The site on YbiX, a PKHD-type hydroxylase from a BD1-7 clade bacterium, posed a mixed chemical problem. Built mostly of loops, it set aromatic and aliphatic side chains beside acidic ones and exposed backbone, so a nanobody had to cover greasy surface without stranding polar groups. Every structure and binding outcome here was computed, not measured.

Target sequence: MEKQHKVNQPLEQPLTGNVPVDDAPEKFLRCLTLESGINAAQRAELIERIKTNWRDAAVSGCNDAGINKALRSTRLQWLLPEEFPDLYQQLWQLSEEANRHFQLSIHGMSTPLQLAWYSAETQDHFCWHTDIGPQLWHRKISLSIPLSDESDYEGGDLEFMFSEKIHRPTQTAGQAIVFPSFALHRVTPVTRGERVALVGWISGDEWC

Starting nanobody: EVQLVESGGGLVQAGGSLRLSCVASGITFNRFVMAWYRQPPGNERDWVATIVIRLTFYADSVKGRFTVSRDNAKNTLYLQMNSLEPEDTATYYCWDPNNDIWGQGTLVTVSS

Folding the sequences together gives this model.
């Protein structure tokens, strides 16, 4: 007889004593590479857009919500759904395709899409992190879509710690790298050129 | 300010067991993202395990022998190490990846 499913219980109150844990299912120990449908013209337009208007990225954390370039040096622009309704629908459809594998609760995109720009000029990077945390436990699936052509930069590798060997998927312009939002990952320093990516987060029932 | 303190290391014979503790201070969470790393003598730090709230991930070399657990009331992460082998000899660290905070480490020595 299957045990009652308890992972959906509200965790609004602190648990006392030991918290039950489970080995992560195999389906969460990988990223997927999927065609995004974001064509070369769309990618060029988005790259030009961030280059004309950007801000320094902040990092999330329990002790610091401000800019900390030791942890992340990234230029970003938020893309609002009212301005980019077709792009939001494209990424939602992509997340539904990916979710056939992950089988997670998903129901929206509460965090806006982000253009993220990493420049060699400032050795831009993002240290090891997860996309979840305080105020962000609703993030279930993360998408990273390279917009820059592979020849336009060196470094800026997207790397994952699913096992003792660091996994580094090939970054191809227009192909989405899709992963569970709790996956520990980083962007290595860009050592030449410019790396621009479109990043999205899919909301669902909070991890518990 | 977040601080992590490991304890519980020591000398143990092969086949033995130890339980390491990592006490987090400066924050109170009902949810953790934390990792265990180890640094064998003269080598780089190697990933051992990660806990994301209630899900655990293990390096292949420790899977089945090591178990991560936590106690939210004590802000403490545990690493239960069973069936220890000499190659498990290392300084063990806990790590908060989202703040990039490491503990000071605790030495585990496994004798043959």
């Amino acid at each position: 007889m299957e045990k009652q499913h308890k992972v959906n219980q509200p965790l609004e109150q602190p648990l006392t004593g030991n918290v039950p844990v489970d080995d992560a299912p195999e389906k969460f120990l990988r990223c997927l590479t999927l065609e995004s449908g974001i064509n070369a013209a769309q990618r060029a337009e988005l790259i030009e857009r961030i280059k004309t208007n950007w801000r320094d990225a902040a990092v999330s954390g329990c002790n610091d919500a401000g800019i900390n370039k030791a942890l992340r040096s990234t230029r970003l622009q938020w893309l609002l759904p009212e301005e980019f309704p077709d792009l939001y629908q494209q990424l939602w459809q992509l997340s539904e395709e990916a979710n056939r594998h992950f089988q997670l609760s998903i129901h929206g995109m509460s965090t806006p899409l982000q253009l993220a720009w990493y420049s060699a000029e400032t050795q831009d990077h993002f240290c090891w992190h997860t996309d979840i945390g305080p105020q962000l436990w609703h993030r279930k699936i993360s998408l990273s879509i390279p917009l820059s052509d592979e020849s336009d930069y060196e470094g800026g590798d997207l790397e994952f710690m699913f096992s003792e060997k660091i996994h580094r998927p090939t970054q191809t312009a227009g192909q989405a790298i899709v992963f569970p939002s709790f996956a520990l990952h980083r962007v290595t320093p860009v050592t030449r050129g410019e790396r621009v990516a479109l990043v999205g987060w899919i909301s669902g029932d909070e991890w518990c | 300010e977040v601080q992590l303190v490991e304890s519980g290391g020591g000398l143990v014979q092969a086949g033995g067991s130890l339980r390491l503790s990592c006490v987090a201070s400066g924050i109170t969470f009902n949810r953790f993202v934390m990792a265990w790393y180890r640094q064998p003598p003269g080598n780089e730090r190697d990933w051992v395990a990660t806990i994301v709230i209630r899900l655990t991930f293990y390096a292949d070399s420790v899977k089945g022998r090591f178990t991560v657990s936590r106690d939210n009331a004590k802000n403490t992460l545990y690493l239960q190490m069973n069936s220890l082998e000499p190659e498990d000899t290392a300084t063990y660290y806990c790590w908060d990846p989202n703040n990039d905070i490491w503990g000071q480490g605790t030495l585990v020595t496994v004798s043959s």

Numbering runs sequentially along each chain, not by an antibody scheme. Each mutant carried replacements in the binder and was compared with the incumbent, the best design up to that point.

## Mutant 1: F57Y

The binder's Phe57, in CDR2, lay against the target's Ala24, Leu29 and Phe182. The F57Y mutant was predicted to be a stronger binder than the starting design and became the incumbent. Tyrosine kept the same partners, while the binder's Thr56 lost a hydrogen bond to the target's Asp23, so the contacts did not explain the gain.

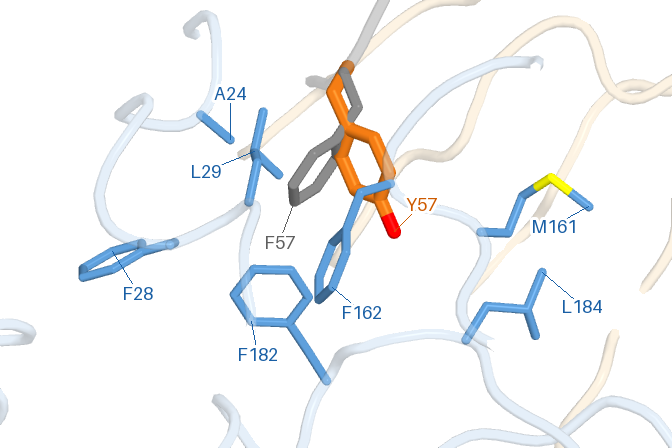
F57Y near target Ala24, Leu29 and Phe182, with the old side chain gray, the new one orange and target residues blue. The close-ups each come from a single predicted structure, whose polar contacts are dashed; only those that persist from model to model count as bonds in the text.

## Mutant 2: R54K/Y58N

In CDR2, Arg54 touched the target's Val19 and shared a backbone hydrogen bond with its Asp22, while Tyr58 grazed its Asp23. The predicted effect of R54K/Y58N on affinity was strongly detrimental. Lys54 kept those contacts and added Cys208, but Asn58 had no steady partner, and the binder's Leu55 left the target's Ala24 and Phe28. The loop may have been unsettled by either replacement.

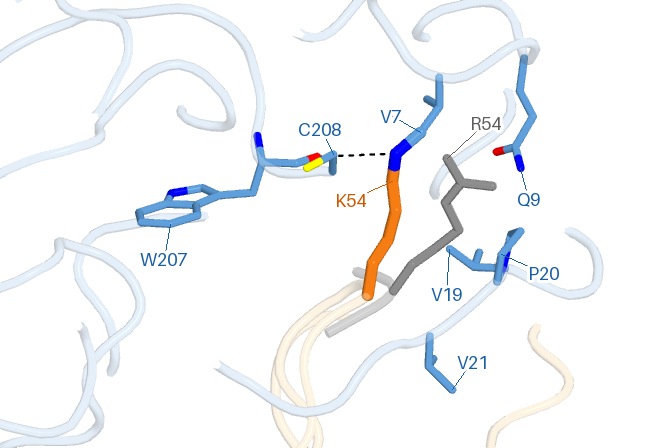
R54K near target Val19, Trp207 and Cys208.

## Mutant 3: L55Y/N98V

Leu55 in CDR2 rested on the target's Ala24 and Phe28, and Asn98 in CDR3 on its Pro134. With L55Y/N98V, binding was expected to increase, and both replacements were carried forward. Tyr55 added Pro25, Phe182 and Trp207, whereas Val98 only brushed the target. The binder's Tyr57 also gained a hydrogen bond to the target's Met161 backbone. A broad ring plausibly filled this aromatic patch better, though neither replacement was isolated.

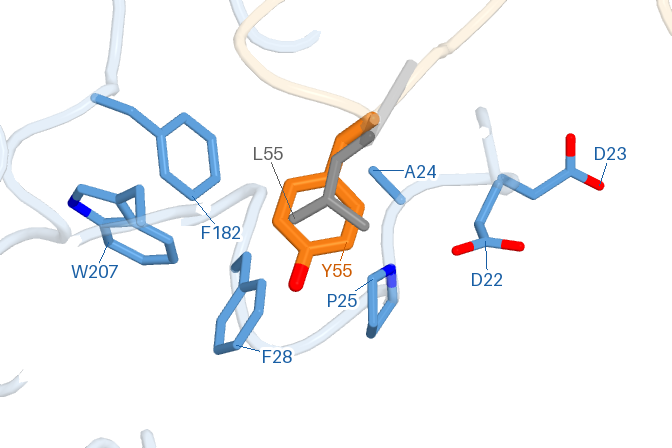
L55Y near target Ala24, Pro25, Phe28, Phe182 and Trp207.

## Mutant 4: R31W/F32A

In CDR1, Arg31 scarcely reached the target's Trp137, while Phe32 lay against its Ile132 and Trp137. With R31W/F32A included, the binder was predicted to outbind the incumbent, and it took over that role. Ala32 made no steady contact, but Trp31 covered both of the phenylalanine's partners plus Pro14, Gly133 and Pro134. The indole probably suited this nonpolar surface and alanine may have made room, but their shares could not be separated.

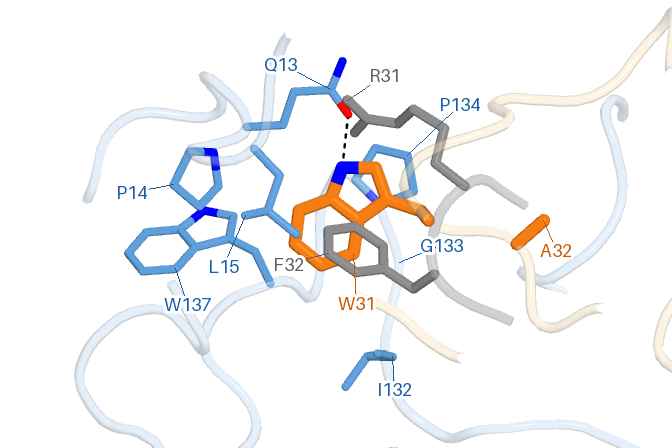
R31W/F32A near target Pro14, Ile132, Pro134 and Trp137.

## Mutant 5: V52L/N99G

Val52 in CDR2 sat on the target's Phe182, and Asn99 in CDR3 skimmed its Cys62. The modelling suggested that V52L/N99G may well bind far less tightly than the incumbent. Leu52 found no further partner, Gly99 had none, and the binder's Val33 left the target's Thr130. Crowding by leucine or loosening of CDR3 by glycine could have been responsible.

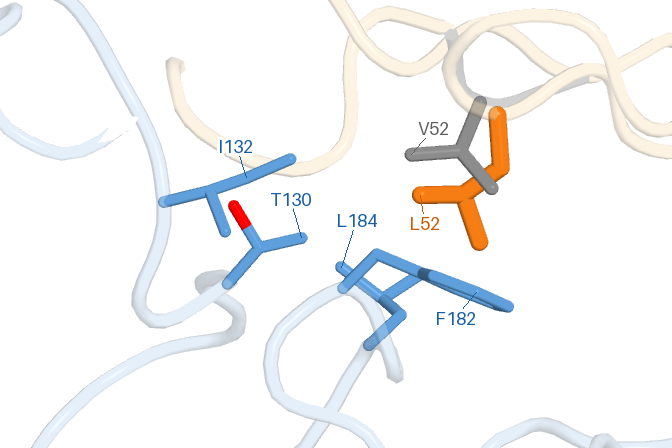
V52L near target Thr130, Ile132, Phe182 and Leu184.

## Mutant 6: Y55Q/Y57Q

Tyr55 covered the target's patch around Phe28 and Trp207, while Tyr57 met its Ala24, Leu29, Phe162 and the Met161 backbone. As a result of Y55Q/Y57Q, predicted affinity fell sharply. The binder could no longer be placed with confidence, so new contacts could not be read. Trading both rings for flexible amides presumably removed too much nonpolar surface.

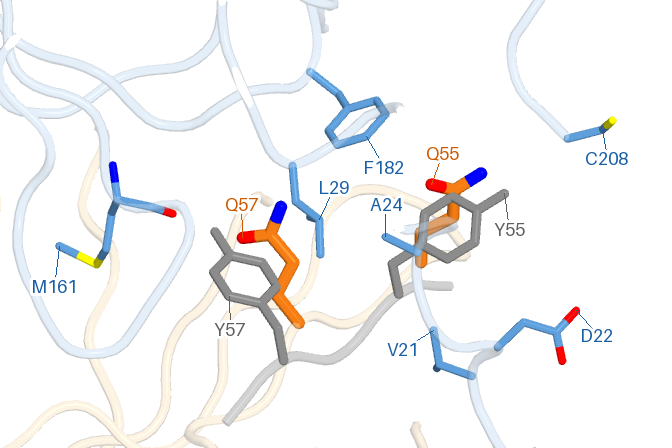
Y55Q/Y57Q near target Ala24, Leu29, Met161 and Phe182.

## Mutant 7: W31R/Y55L

These replacements restored two starting residues, removing Trp31 from the target's Pro134 patch and Tyr55 from its Phe28 patch. The mutant was predicted to be a much weaker binder than the incumbent. Arg31 retained only Trp137, and Leu55 lost Pro25 and Phe28. This supported the value of the two rings together, without ranking them.

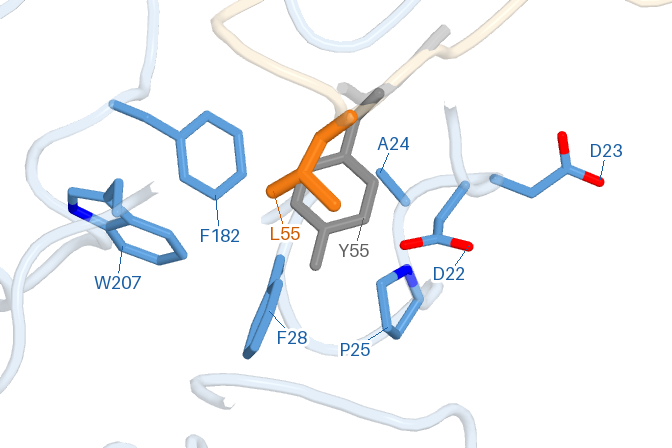
Y55L near target Ala24, Pro25, Phe28 and Trp207.

## Mutant 8: V98M

Val98 made only glancing contact with the target's Leu71, Trp128 and His129. Essentially no effect on affinity was expected from V98M, and valine stayed. Methionine settled against His129, but that extra packing apparently counted for little.

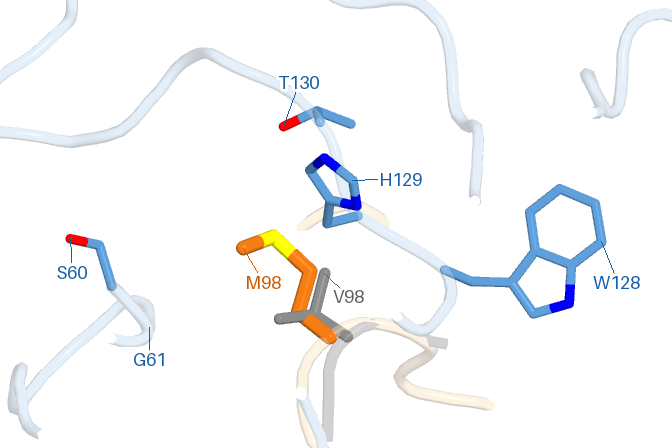
V98M near target Trp128, His129 and Thr130.

## Mutant 9: T56S/V98Y

Thr56 in CDR2 leaned on the target's Val21 and hydrogen-bonded to the backbone of its Asp22 and Ala24; Val98 lay loosely near its His129. With T56S/V98Y, binding was expected to decrease. Ser56 kept the backbone pairing but lost Val21 and the side-chain bond to Asp22. Tyr98 reached His129 and the Ser60 backbone, while the binder's Trp31 left the target's Gly133 and Pro134. Either the missing methyl or the added bulk could have mattered.

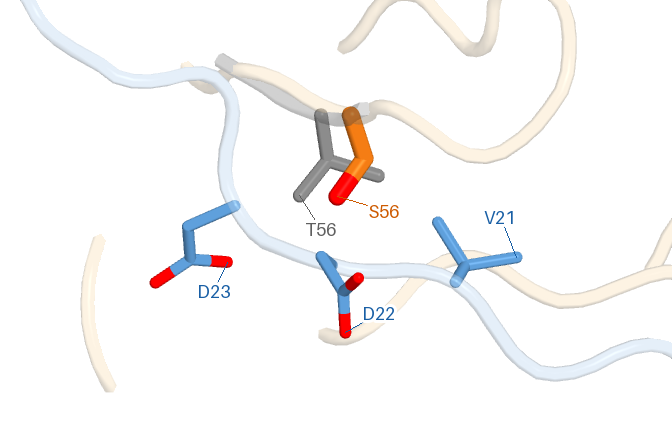
T56S near target Val21, Asp22 and Asp23.

## Mutant 10: R54I

In the incumbent, Arg54 formed a salt bridge and a backbone hydrogen bond with the target's Asp22, and both packed and hydrogen-bonded against its Cys208. With R54I, the binder was predicted to underperform the incumbent badly. Isoleucine kept the backbone pairing and touched Trp207 and Cys208, but lost both polar side-chain interactions. Nonpolar packing apparently could not substitute for them.

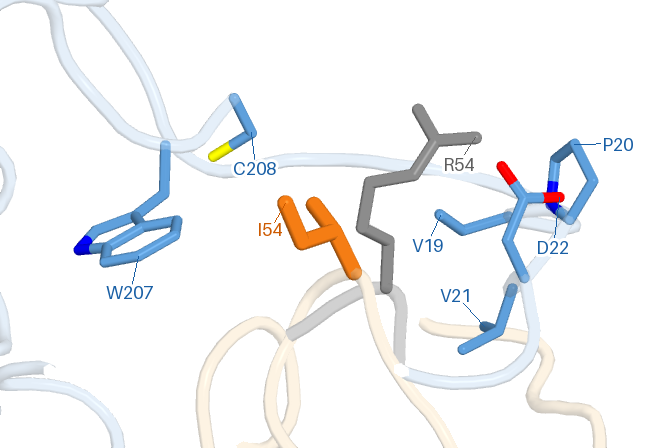
R54I near target Asp22, Trp207 and Cys208.

## Mutant 11: Y57R

Tyr57 lay on the target's Ala24, Leu29 and Phe162 and bonded to its Met161 backbone. Taken alone, Y57R looked likely in the model to bind far less tightly. Arginine added a bond to the Phe162 backbone but left Ala24, and the binder's Arg54 lost its bond to the target's Cys208. A charge in this largely nonpolar spot probably cost more than the new bond repaid.

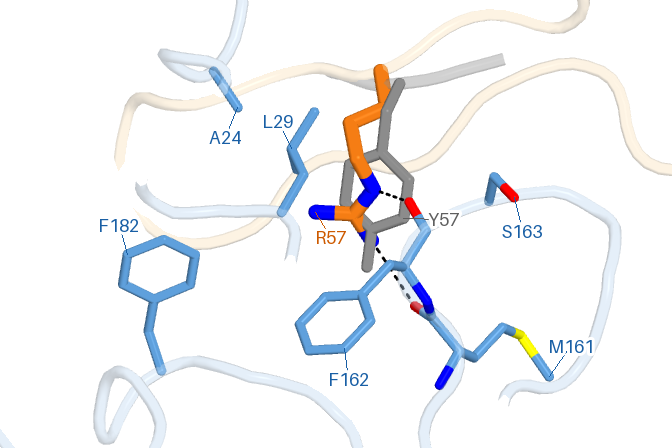
Y57R near target Ala24, Leu29, Met161 and Phe162.

## Mutant 12: G26E/R54Q

Gly26 in CDR1 had no steady partner, while Arg54 engaged the target's Asp22 and Cys208. As a result of G26E/R54Q, affinity was predicted to drop. Glu26 also lacked a partner, Gln54 kept only the backbone pairing, and the binder's Trp31 lost much of its packing. The missing arginine interactions were a likely cause, although G26E may have contributed.

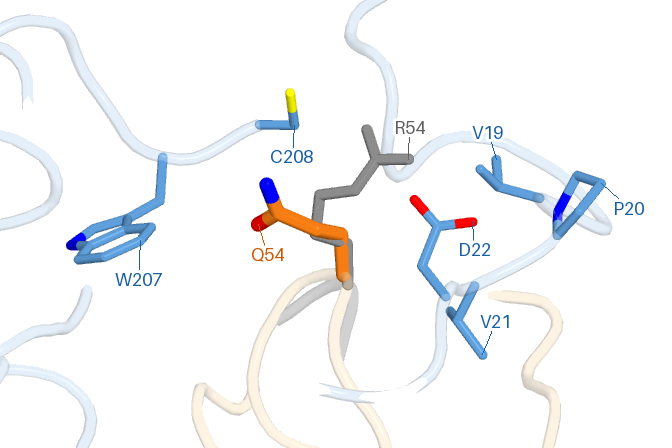
R54Q near target Asp22, Trp207 and Cys208.

## Mutant 13: Y55W

Tyr55 touched the target's Ala24, Pro25, Phe28, Phe182 and Trp207. The Y55W mutant was predicted to bind about as well as the incumbent, which was retained. Tryptophan kept those partners and added Asp22 and Asp23, while the binder's Ile53 left the target's Phe182. Tyrosine seemingly covered the useful surface already.

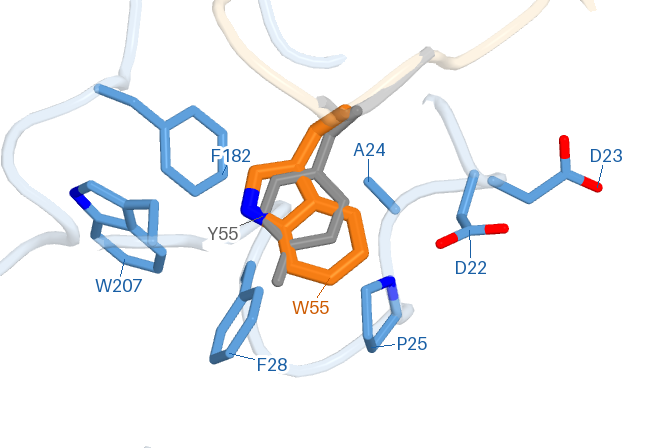
Y55W near target Asp22, Asp23, Phe28 and Trp207.

## Mutant 14: Y57G

Tyr57 spanned the target's Ala24, Leu29, Met161 and Phe162. The computed effect of Y57G on affinity was severely detrimental. Glycine held none of these, and the binder's Ala59 left the target's Glu164. Removing the side chain probably left a gap and made CDR2 floppier.

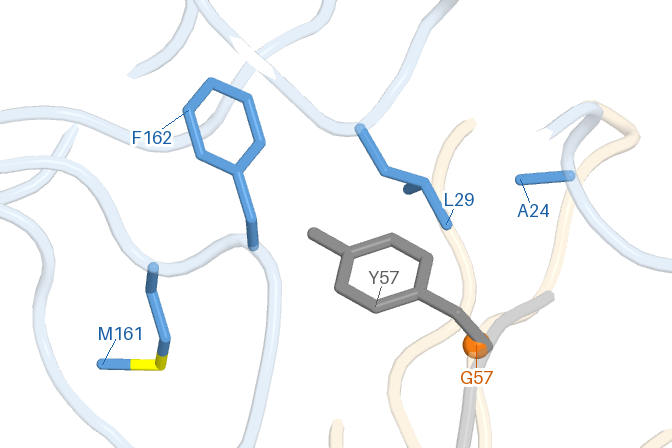
Y57G near target Ala24, Leu29, Met161 and Phe162.

## Mutant 15: N30T/V98Y

Asn30 in CDR1 hydrogen-bonded to the target's Leu15 backbone, and Val98 grazed its Trp128 and His129. With N30T/V98Y, binding was expected to decrease steeply. Thr30 lost the bond, Tyr98 bonded to the backbone of Ser60 and Gly61, and the binder's Trp31 left the target's Ile132 and Gly133. Both V98Y mutants thus disturbed Trp31, but the lost Asn30 bond was an equally plausible cause here.

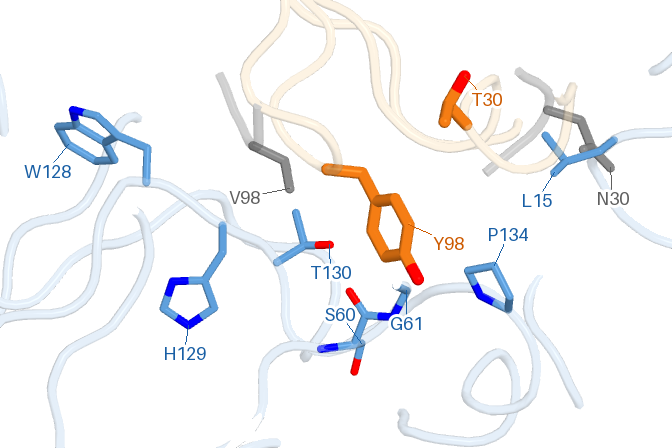
N30T/V98Y near target Leu15, Ser60, Gly61 and His129.

## Mutant 16: V52L/Y58F

Val52 rested on the target's Phe182, and Tyr58 just reached its Asp23. With V52L/Y58F included, the binder was predicted to fall far short of the incumbent. Both positions kept their partners, but the pose shifted, costing Trp31 some packing and Arg54 its bond to the target's Cys208. A second large loss with Leu52 suggested limited room there, although V52L was never tested alone.

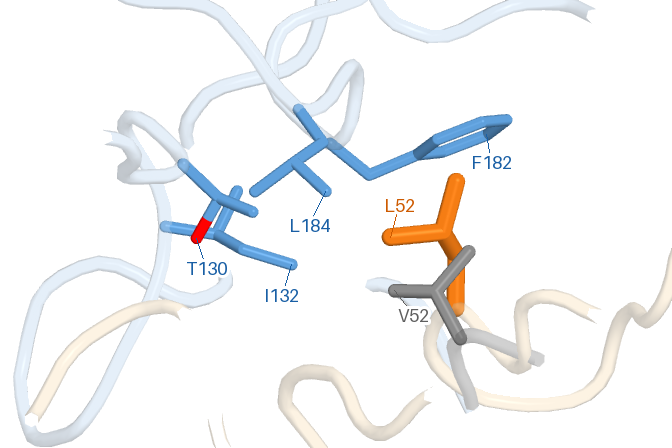
V52L near target Ile132, Phe182 and Leu184.

## Mutant 17: Y57T

Tyr57 joined packing on the target's Ala24, Leu29 and Phe162 with a bond to its Met161 backbone. Taken alone, Y57T looked likely in the model to bind less tightly than the incumbent. Threonine held only Leu29, and the binder's Arg54 again lost its bond to the target's Cys208. A short, uncharged side chain seemingly did less harm than arginine or glycine but could not span the site.

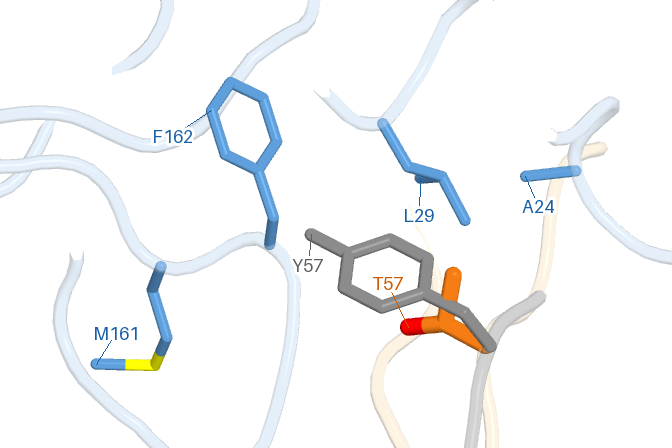
Y57T near target Ala24, Leu29, Met161 and Phe162.

## What the target favored

The best design was mutant 4, carrying R31W/F32A/L55Y/F57Y/N98V. It had a confidently modelled interface and was predicted to bind far better than the starting nanobody.

Final nanobody: EVQLVESGGGLVQAGGSLRLSCVASGITFNWAVMAWYRQPPGNERDWVATIVIRYTYYADSVKGRFTVSRDNAKNTLYLQMNSLEPEDTATYYCWDPVNDIWGQGTLVTVSS

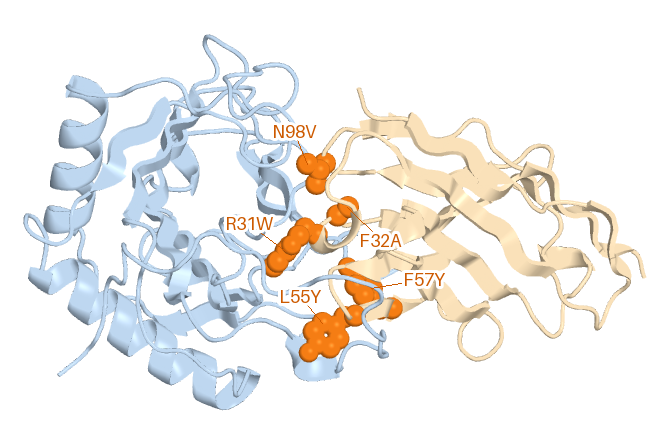
The final complex, with the target pale blue, the binder pale orange and side chains that differ from the start as orange spheres.

The predictions favored an interface carried by CDR2 and supported by CDR1. They preferred tyrosine at binder position 57, against the target's Leu29 and Phe162, and tyrosine or tryptophan at 55, against its Phe28, Phe182 and Trp207. Tryptophan at 31, alongside alanine at 32, suited the target's surface around Pro134 and Trp137. Arginine at 54 supplied the polar links to the target's Asp22 and Cys208.

Evidence from paired replacements, and therefore less certain, favored keeping the binder's Asn30, Val52, Thr56 and Tyr58. Position 98 accepted valine or methionine, while tyrosine there appeared only in mutants predicted to be weaker. The predictions argued against small or charged residues at 57, glutamines at both 55 and 57, giving up Arg54, and extra bulk at 52.